The target is a bacterial VOC domain-containing protein, or possibly one domain of it: MKLWNYAVKVADLEDASAFYVRTLNAEPRIKGTVLGCDYRLLRLGDTRIFLFTRAPYEDLLGEDLPLGFLHVVFEVEDFDARVAALKREGATFFMEPQEIEAEFGRRRIAFFVAPGGVRTEIMEIIEDSGLA

The starting design is a nanobody, numbered sequentially along its chain: QVQLQESGGGLVQAGGSLRLSCAASRSIDNIHLINWYRQPPGMQRELVATIFRDGRTYYADSVKGRFTISRDRARNTVYLQMNSLKPEDTGVYYCNAIEVNKAAKRFLYYWGQGTQVTVSS

Co-folded model of the target and the binder:
């Protein structure tokens, strides 16, 4: 299990990207779209940050979330077993397992709410573009 | 449960125009977005254009100013008008629809079978 990235909702993708590049030596990796949402992926040390102006689950839920922290993402090795274990522990999933495709490749993802109201994604990489 | 059928592909000279159609088997009023992708020979599929339910559009940099995505709700059809075609635009063009399924808490993907576009120099 690996902390792969976190995600932040920002007002402007280019302004926010430039901030991280200038102040924290972030490396821009991808400009793309996923589930109809524009994103910027940057490497930040040993992890990554996804910048969004609207997260995909906002459209799924019909919500408009405030700017700021969105969610954390964990890469897992046995996705189905992890989902089952989380459900046995009573985790509430707000996006059920599904495949997605974007410039980073193909993944299977799911979202649940961790203690403290923390939006949490687990994912497995099906095909890696190598761009991230 | 949306079937998509592309049409309008063919052979065209460089500088020419084509209009692709993506006909849906049911109303597209509630489809979250519809994409056009293309797959050049020997390459991976790439996003070309998107039209959202609210009418916003997106274009890949390689086609901006030459391609226009539009829709006709009465005909349940999305169009890709392709102008100033280049040999690099050659490939199989696929229509893709993404539907929000709130009950299942996921997005549903639907794909057409593709239509060939060949641009000769």
């Amino acid at each position: 299990m690996k902390l792969w990235n976190y995600a932040v909702k920002v007002a402007d993708l280019e302004d926010a990207s430039a901030f991280y590049v200038r102040t924290l030596n972030a490396e821009p990796r991808i400009k793309g779209t996923v589930l109809g949402c524009d994103y910027r992926l940057l490497r930040l040390g040993d992890t990554r940050i996804f910048l969004f102006t609207r997260a995909p689950y906002e459209d799924l839920l019909g919500e408009d979330l405030p700017l700021g922290f969105l969610h954390v993402v964990f890469e897992v090795e046995d996705f189905d077993a992890r989902v089952a274990a989380l459900k046995r522990e009573g985790a509430t999933f707000f996006m059920e397992p599904q495949e997605i495709e974007a410039e980073f490749g193909r993944r299977r993802i799911a979202f649940f709410v961790a203690p403290g109201g923390v939006r949490t994604e687990i994912m497995e990489i099906i095909e890696d573009s190598g761009l991230a | 449960q949306v079937q998509l059928q592309e049409s309008g592909g063919g052979l065209v000279q460089a500088g020419g125009s084509l209009r692709l159609s993506c006909a849906a088997s049911r109303s597209i009023d509630n489809i979250h977005l519809i994409n056009w992708y293309r797959q050049p020979p020997g390459m991976q599929r790439e996003l070309v254009a998107t039209i959202f339910r609210d009418g916003r559009t997106y274009y890949a940099d390689s086609v901006k100013g030459r391609f226009t995505i539009s829709r006709d709700r009465a005909r349940n059809t999305v169009y890709l008008q392709m102008n100033s075609l280049k040999p690099e635009d050659t490939g199989v063009y696929y229509c893709n629809a993404i539907e929000v399924n709130k009950a299942a808490k996921r997005f549903l993907y639907y794909w057409g079978q593709g239509t060939q576009v060949t641009v000769s120099s």

Much of the contact comes from the binder's CDR3, where K105, R106 and F107 lie along target residues F93 to Q98, V100 rests on target L60, and Y109 on target L35. Binder H32 in CDR1 hydrogen-bonds to target D59, while F52 and Y58 in CDR2 meet target G36 and T33. Framework R45 forms a salt bridge with target E101.

All structures and binding effects here come from computation, not experiment. Each mutant is built on the best design so far and compared with it, and only improvements are carried forward.

## Mutant 1: K105G

The binder with K105G is predicted to be a much weaker hit than the starting design. The lysine packs against target F94 and E96 and hydrogen-bonds to the backbones of F93 and E96, whereas the mutant has no reliable pose. Glycine probably both removes that packing and loosens CDR3.

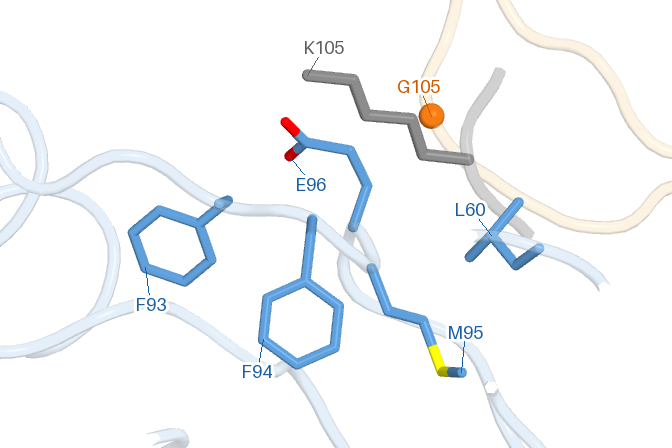
K105G near target F93, F94 and E96, with the old side chain gray, the new one orange and target residues blue. Throughout, dashed lines are the polar contacts of just the one model drawn; the text goes by what most predictions agree on, which may be fewer bonds.

## Mutant 2: Y58Q, V100Y

The Y58Q, V100Y variant should bind far less tightly, and its placement is uncertain. Glutamine removes the ring lying on target T33, and tyrosine may crowd target L60. Either swap could be responsible.

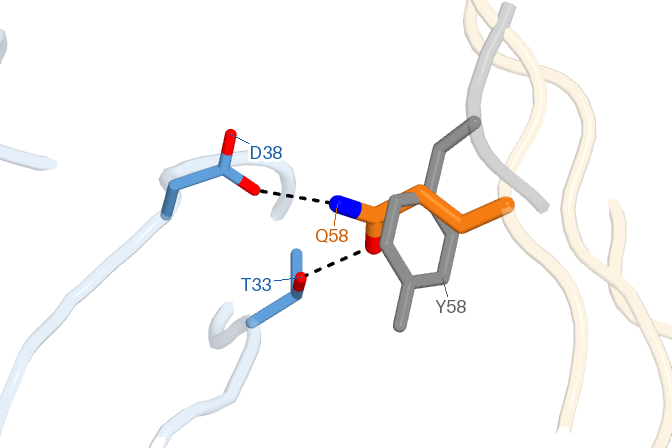
Y58Q beside target T33 and D38.

## Mutant 3: H32K, N101M, F107H

Carrying H32K, N101M and F107H, the modelled complex appears much less stable. Binder F107 sits among target L35, P56, L60 and M95, a nonpolar group that may suit histidine poorly. However, H32K also alters the contact with target D59, and N101M a marginal one with L60. No dependable pose emerges to separate these effects.

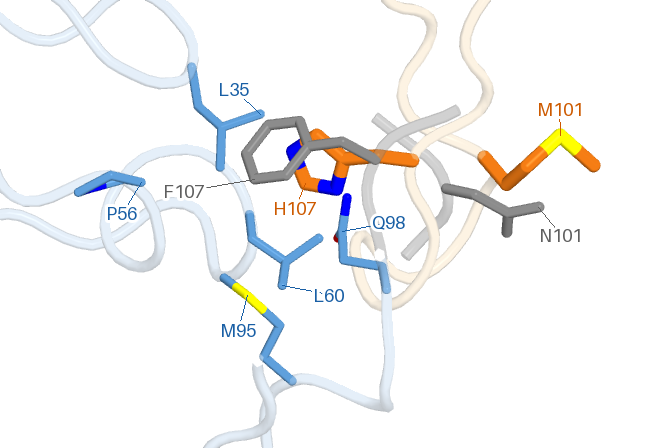
F107H and N101M, laid onto the earlier pose, near target L35, P56, L60 and M95.

## Mutant 4: F52I

F52I gives a much stronger predicted hit. Isoleucine packs on target G36 just as phenylalanine does, but other contacts shift. Binder H32 trades its hydrogen bond to target D59 for one to the L35 backbone, binder L33 now packs on target L35, and framework Y37 reaches target E101. The smaller side chain may let the binder settle more closely. This becomes the best design so far.

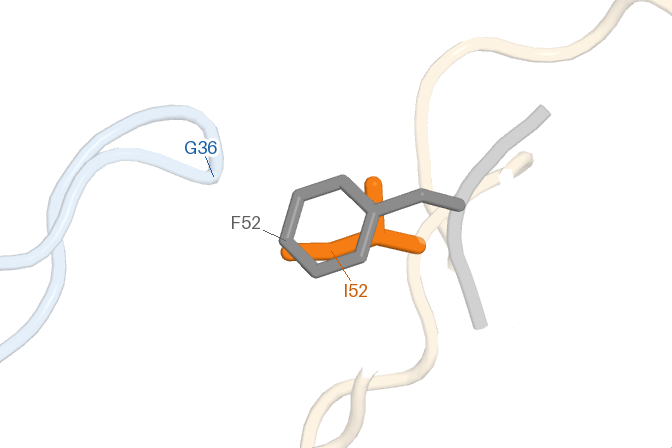
F52I against target G36.

## Mutant 5: F107S

The F107S variant is expected to bind far less tightly than the F52I design, and it has no convincing pose. Serine is too small and polar to replace the ring's packing on target L35, P56, L60 and M95. As a lone swap, it points to F107 as an anchor.

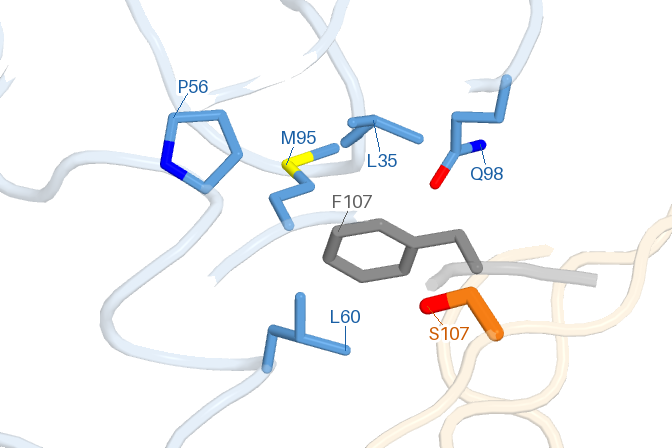
F107S, laid onto the earlier pose, among target L35, P56, L60 and M95.

## Mutant 6: K105R, R106M, F107N

With K105R, R106M and F107N, the computed complex appears much less stable and is poorly defined. The swaps change consecutive residues facing target F93 to Q98. A polar amide in place of the anchoring ring could be enough, so little can be concluded about the other two.

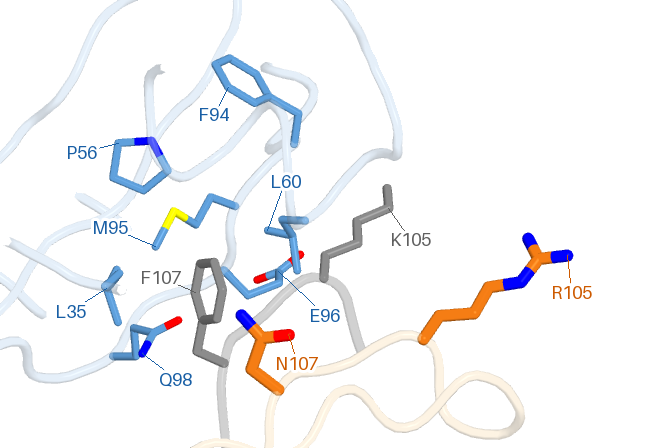
F107N and K105R, laid onto the earlier pose, near target L35, L60, F94 and E96.

## Mutant 7: T50V, V100I, F107M

The binder with T50V, V100I and F107M is a much weaker hit in prediction, with no trustworthy placement. Binder T50 only grazes target T33, and isoleucine adds little bulk beside target L60. Methionine is nonpolar but lacks phenylalanine's flat, rigid shape, making it a plausible, unproven cause.

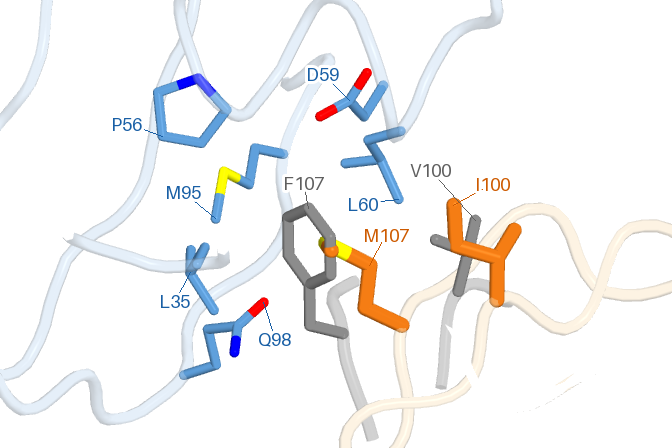
F107M and V100I, laid onto the earlier pose, near target L35, D59, L60 and M95.

## Mutant 8: Y109L

The Y109L variant should bind about as well as the best design so far. Tyrosine packs on target L35, while leucine merely brushes target Q98 and E99. The ring's contact therefore seems dispensable. With no gain, the F52I design remains the parent.

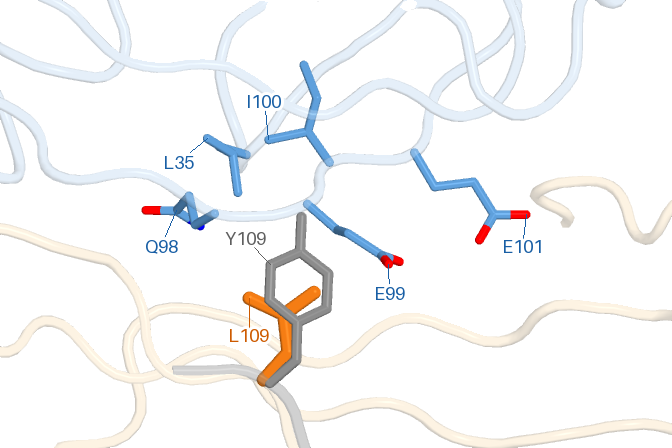
Y109L near target L35, Q98 and E99.

## Mutant 9: K105N, R106Y, F107Q

Carrying K105N, R106Y and F107Q, the predicted complex appears far less stable, with no settled pose. Asparagine offers less surface to target F94, tyrosine changes the contact with Q98, and glutamine faces the nonpolar group around M95. Their contributions cannot be separated.

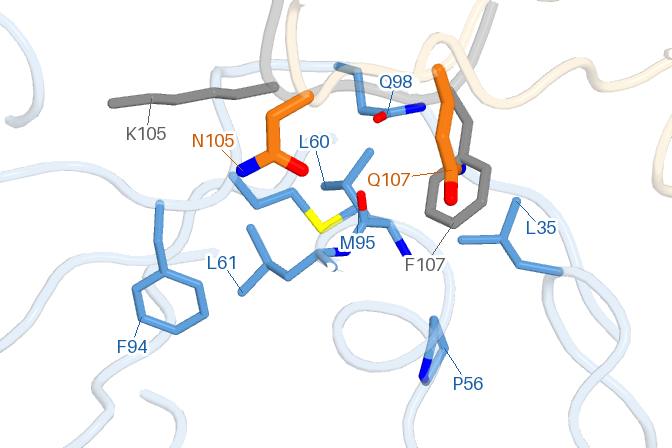
F107Q and K105N, laid onto the earlier pose, near target L35, L60, F94 and M95.

## Mutant 10: L33Y, K105N, R106Y

L33Y, K105N and R106Y make a much weaker predicted hit. The pose is unreliable even with binder F107 intact, so that ring alone is not sufficient. Tyrosine at 33 may crowd target L35, or the CDR3 swaps may disturb the fit along target F94 to Q98.

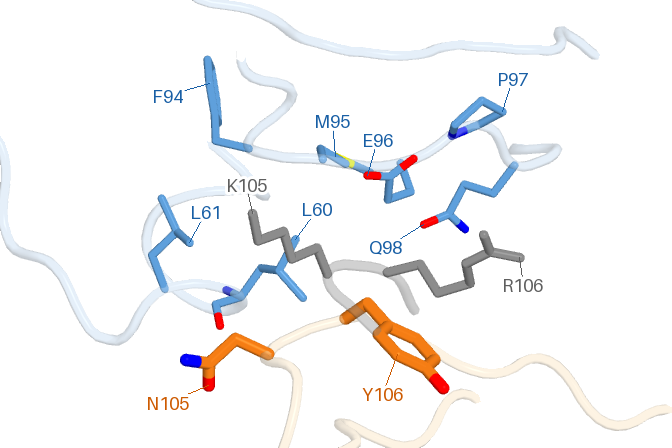
K105N and R106Y, laid onto the earlier pose, along target F94, E96 and Q98.

## Mutant 11: L33I, F107M, Y109F

The L33I, F107M, Y109F variant should bind far less tightly, and it cannot be placed with confidence. All three original residues pack on target L35. The replacements are all nonpolar, which suggests that shape matters here too, although no swap is isolated.

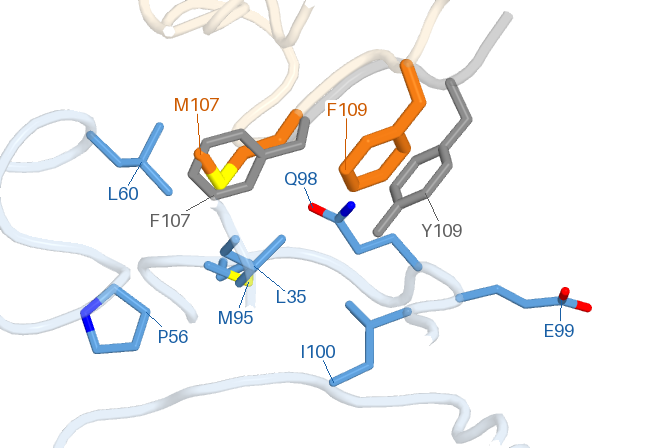
F107M and Y109F near target L35, L60, M95 and Q98.

## Mutant 12: R106L, F107D

With R106L and F107D, the modelled complex appears much less stable and lacks a clear pose. Leucine replaces an arginine beside target Q98. Aspartate is the likelier problem, since it would place a charge among target L35, P56, L60 and M95.

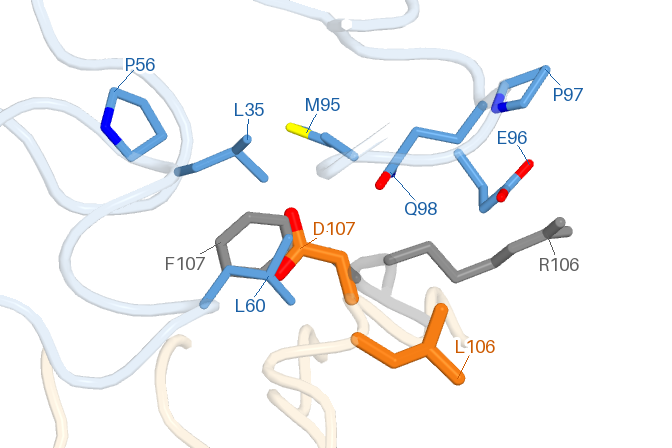
F107D and R106L, laid onto the earlier pose, near target L35, L60, M95 and Q98.

## Mutant 13: L33V, F107L

The binder with L33V and F107L is predicted to be a far weaker hit, again without a dependable pose. Both swaps shrink side chains that touch target L35. They stay hydrophobic but may leave the interface underfilled.

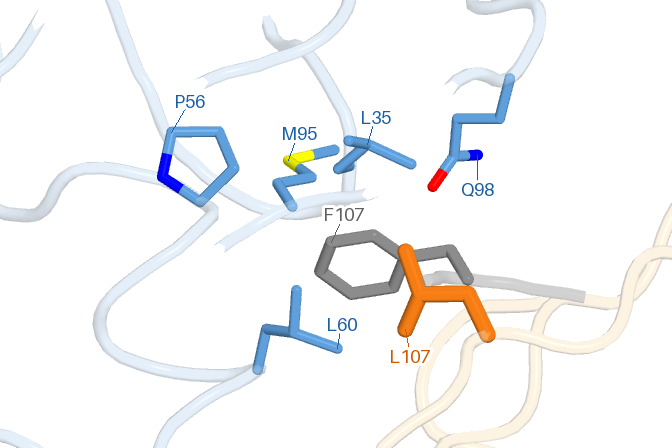
F107L, laid onto the earlier pose, among target L35, P56, L60 and M95.

## Mutant 14: V100W

The V100W variant should bind much less tightly, and its position on the target is uncertain. Valine packs against L60 on a target helix, where tryptophan is probably too bulky. The earlier mutant containing V100Y is consistent with this.

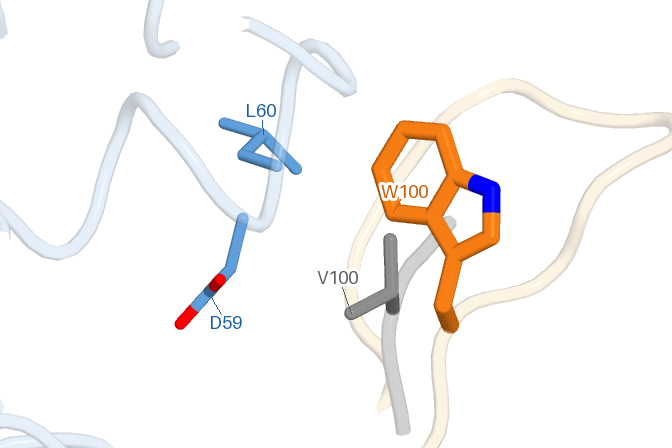
V100W, laid onto the earlier pose, beside target D59 and L60.

## Mutant 15: V100I, K105L, Y109L

Carrying V100I, K105L and Y109L, the predicted complex appears more stable. Binder I100 packs on target D59 as well as L60. L105 gives up the F93 hydrogen bond and E96 packing, but still rests on F94 and keeps the backbone bond to E96, so a positive charge seems unnecessary there. L109 again only brushes Q98 and E99.

Elsewhere, binder K102 packs on target L61 and bonds to its backbone, binder Y58 exchanges target G32 for D38, and binder Q44 loses a bond to the target D128 backbone. Y109L is neutral alone, so the gain plausibly involves the other swaps. All three are carried forward.

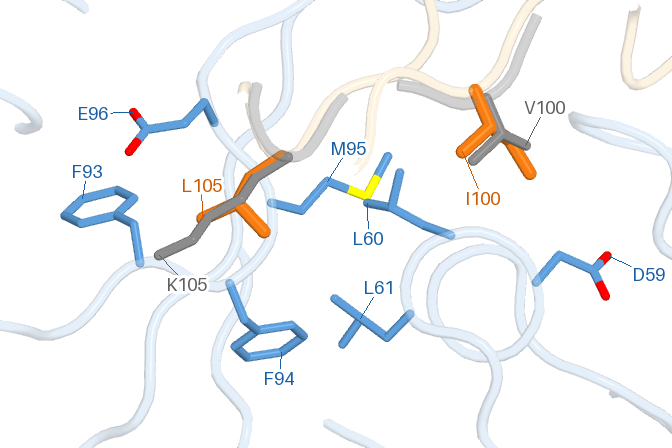
K105L and V100I near target D59, L60, F94 and E96.

## Mutant 16: R106M, L109R

R106M with L109R gives a stronger predicted hit than the best design so far. Binder R106 by now only skims the target, whereas methionine packs on Q98. R109 turns a marginal contact into a salt bridge with target E99. Binder Y58 leaves target D38 and hydrogen-bonds to E103, and binder L105 gains packing on target E96.

These gains apparently outweigh binder F107 losing its packing on Q98 and binder R45 approaching the target's own R106, a like charge. Both swaps are kept, though their separate effects are unknown.

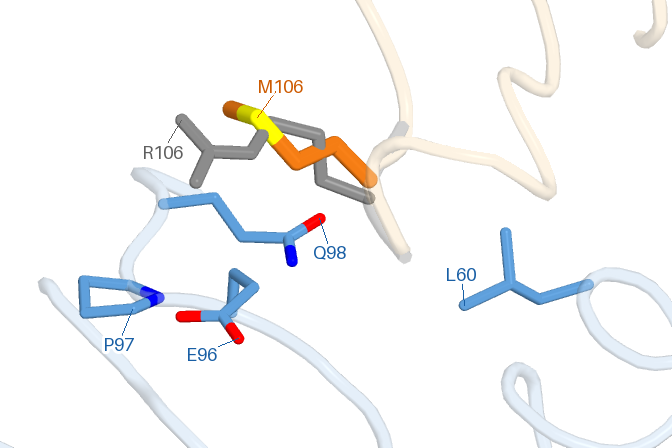
R106M near target E96, P97 and Q98.

## Mutant 17: L33F, R56Y, L105I

The L33F, R56Y, L105I variant should bind far less tightly, and no reliable pose is found. Phenylalanine may crowd target L35, while isoleucine, branched near the backbone, may disturb the bonds from position 105 to target E96 and Q98. Binder R56 only grazes target G36. The cause remains unresolved.

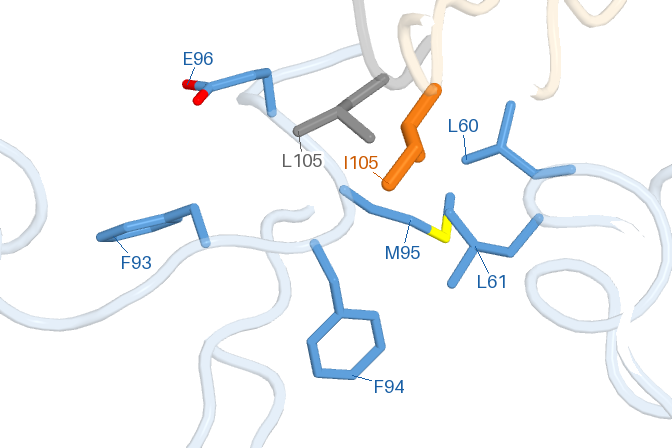
L105I, laid onto the earlier pose, near target F94, M95 and E96.

## What the target favors

The best design overall is mutant 16, which differs from the start by F52I, V100I, K105L, R106M and Y109R. It has a confidently modelled interface and is predicted to bind much more strongly than the start: QVQLQESGGGLVQAGGSLRLSCAASRSIDNIHLINWYRQPPGMQRELVATIIRDGRTYYADSVKGRFTISRDRARNTVYLQMNSLKPEDTGVYYCNAIEINKAALMFLRYWGQGTQVTVSS

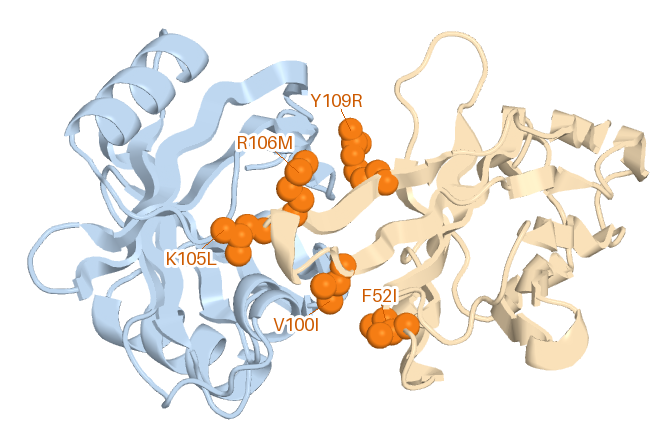
The final complex, with the target pale blue, the binder pale orange and side chains that differ from the start as orange spheres.

The predictions favor phenylalanine at binder 107, against target L35, P56, L60 and M95. Every mutant replacing it fares much worse, though only serine is tested alone. Isoleucine at binder 52, over target G36, gives the one gain traceable to a single swap.

Around these, the predictions favor a modest aliphatic side chain at binder 100 for target L60, and leucine at 105 for F94, with backbone bonds to E96 and Q98 preserved. Methionine at 106 suits target Q98, and arginine at 109 complements E99, although these preferences come from combined swaps. The best design also retains binder L33 on target L35, Y58 on T33, and the salt bridge from R45 to E101. The changes to avoid are loss of the phenylalanine at 107, glycine at 105 and large aromatic residues at 100.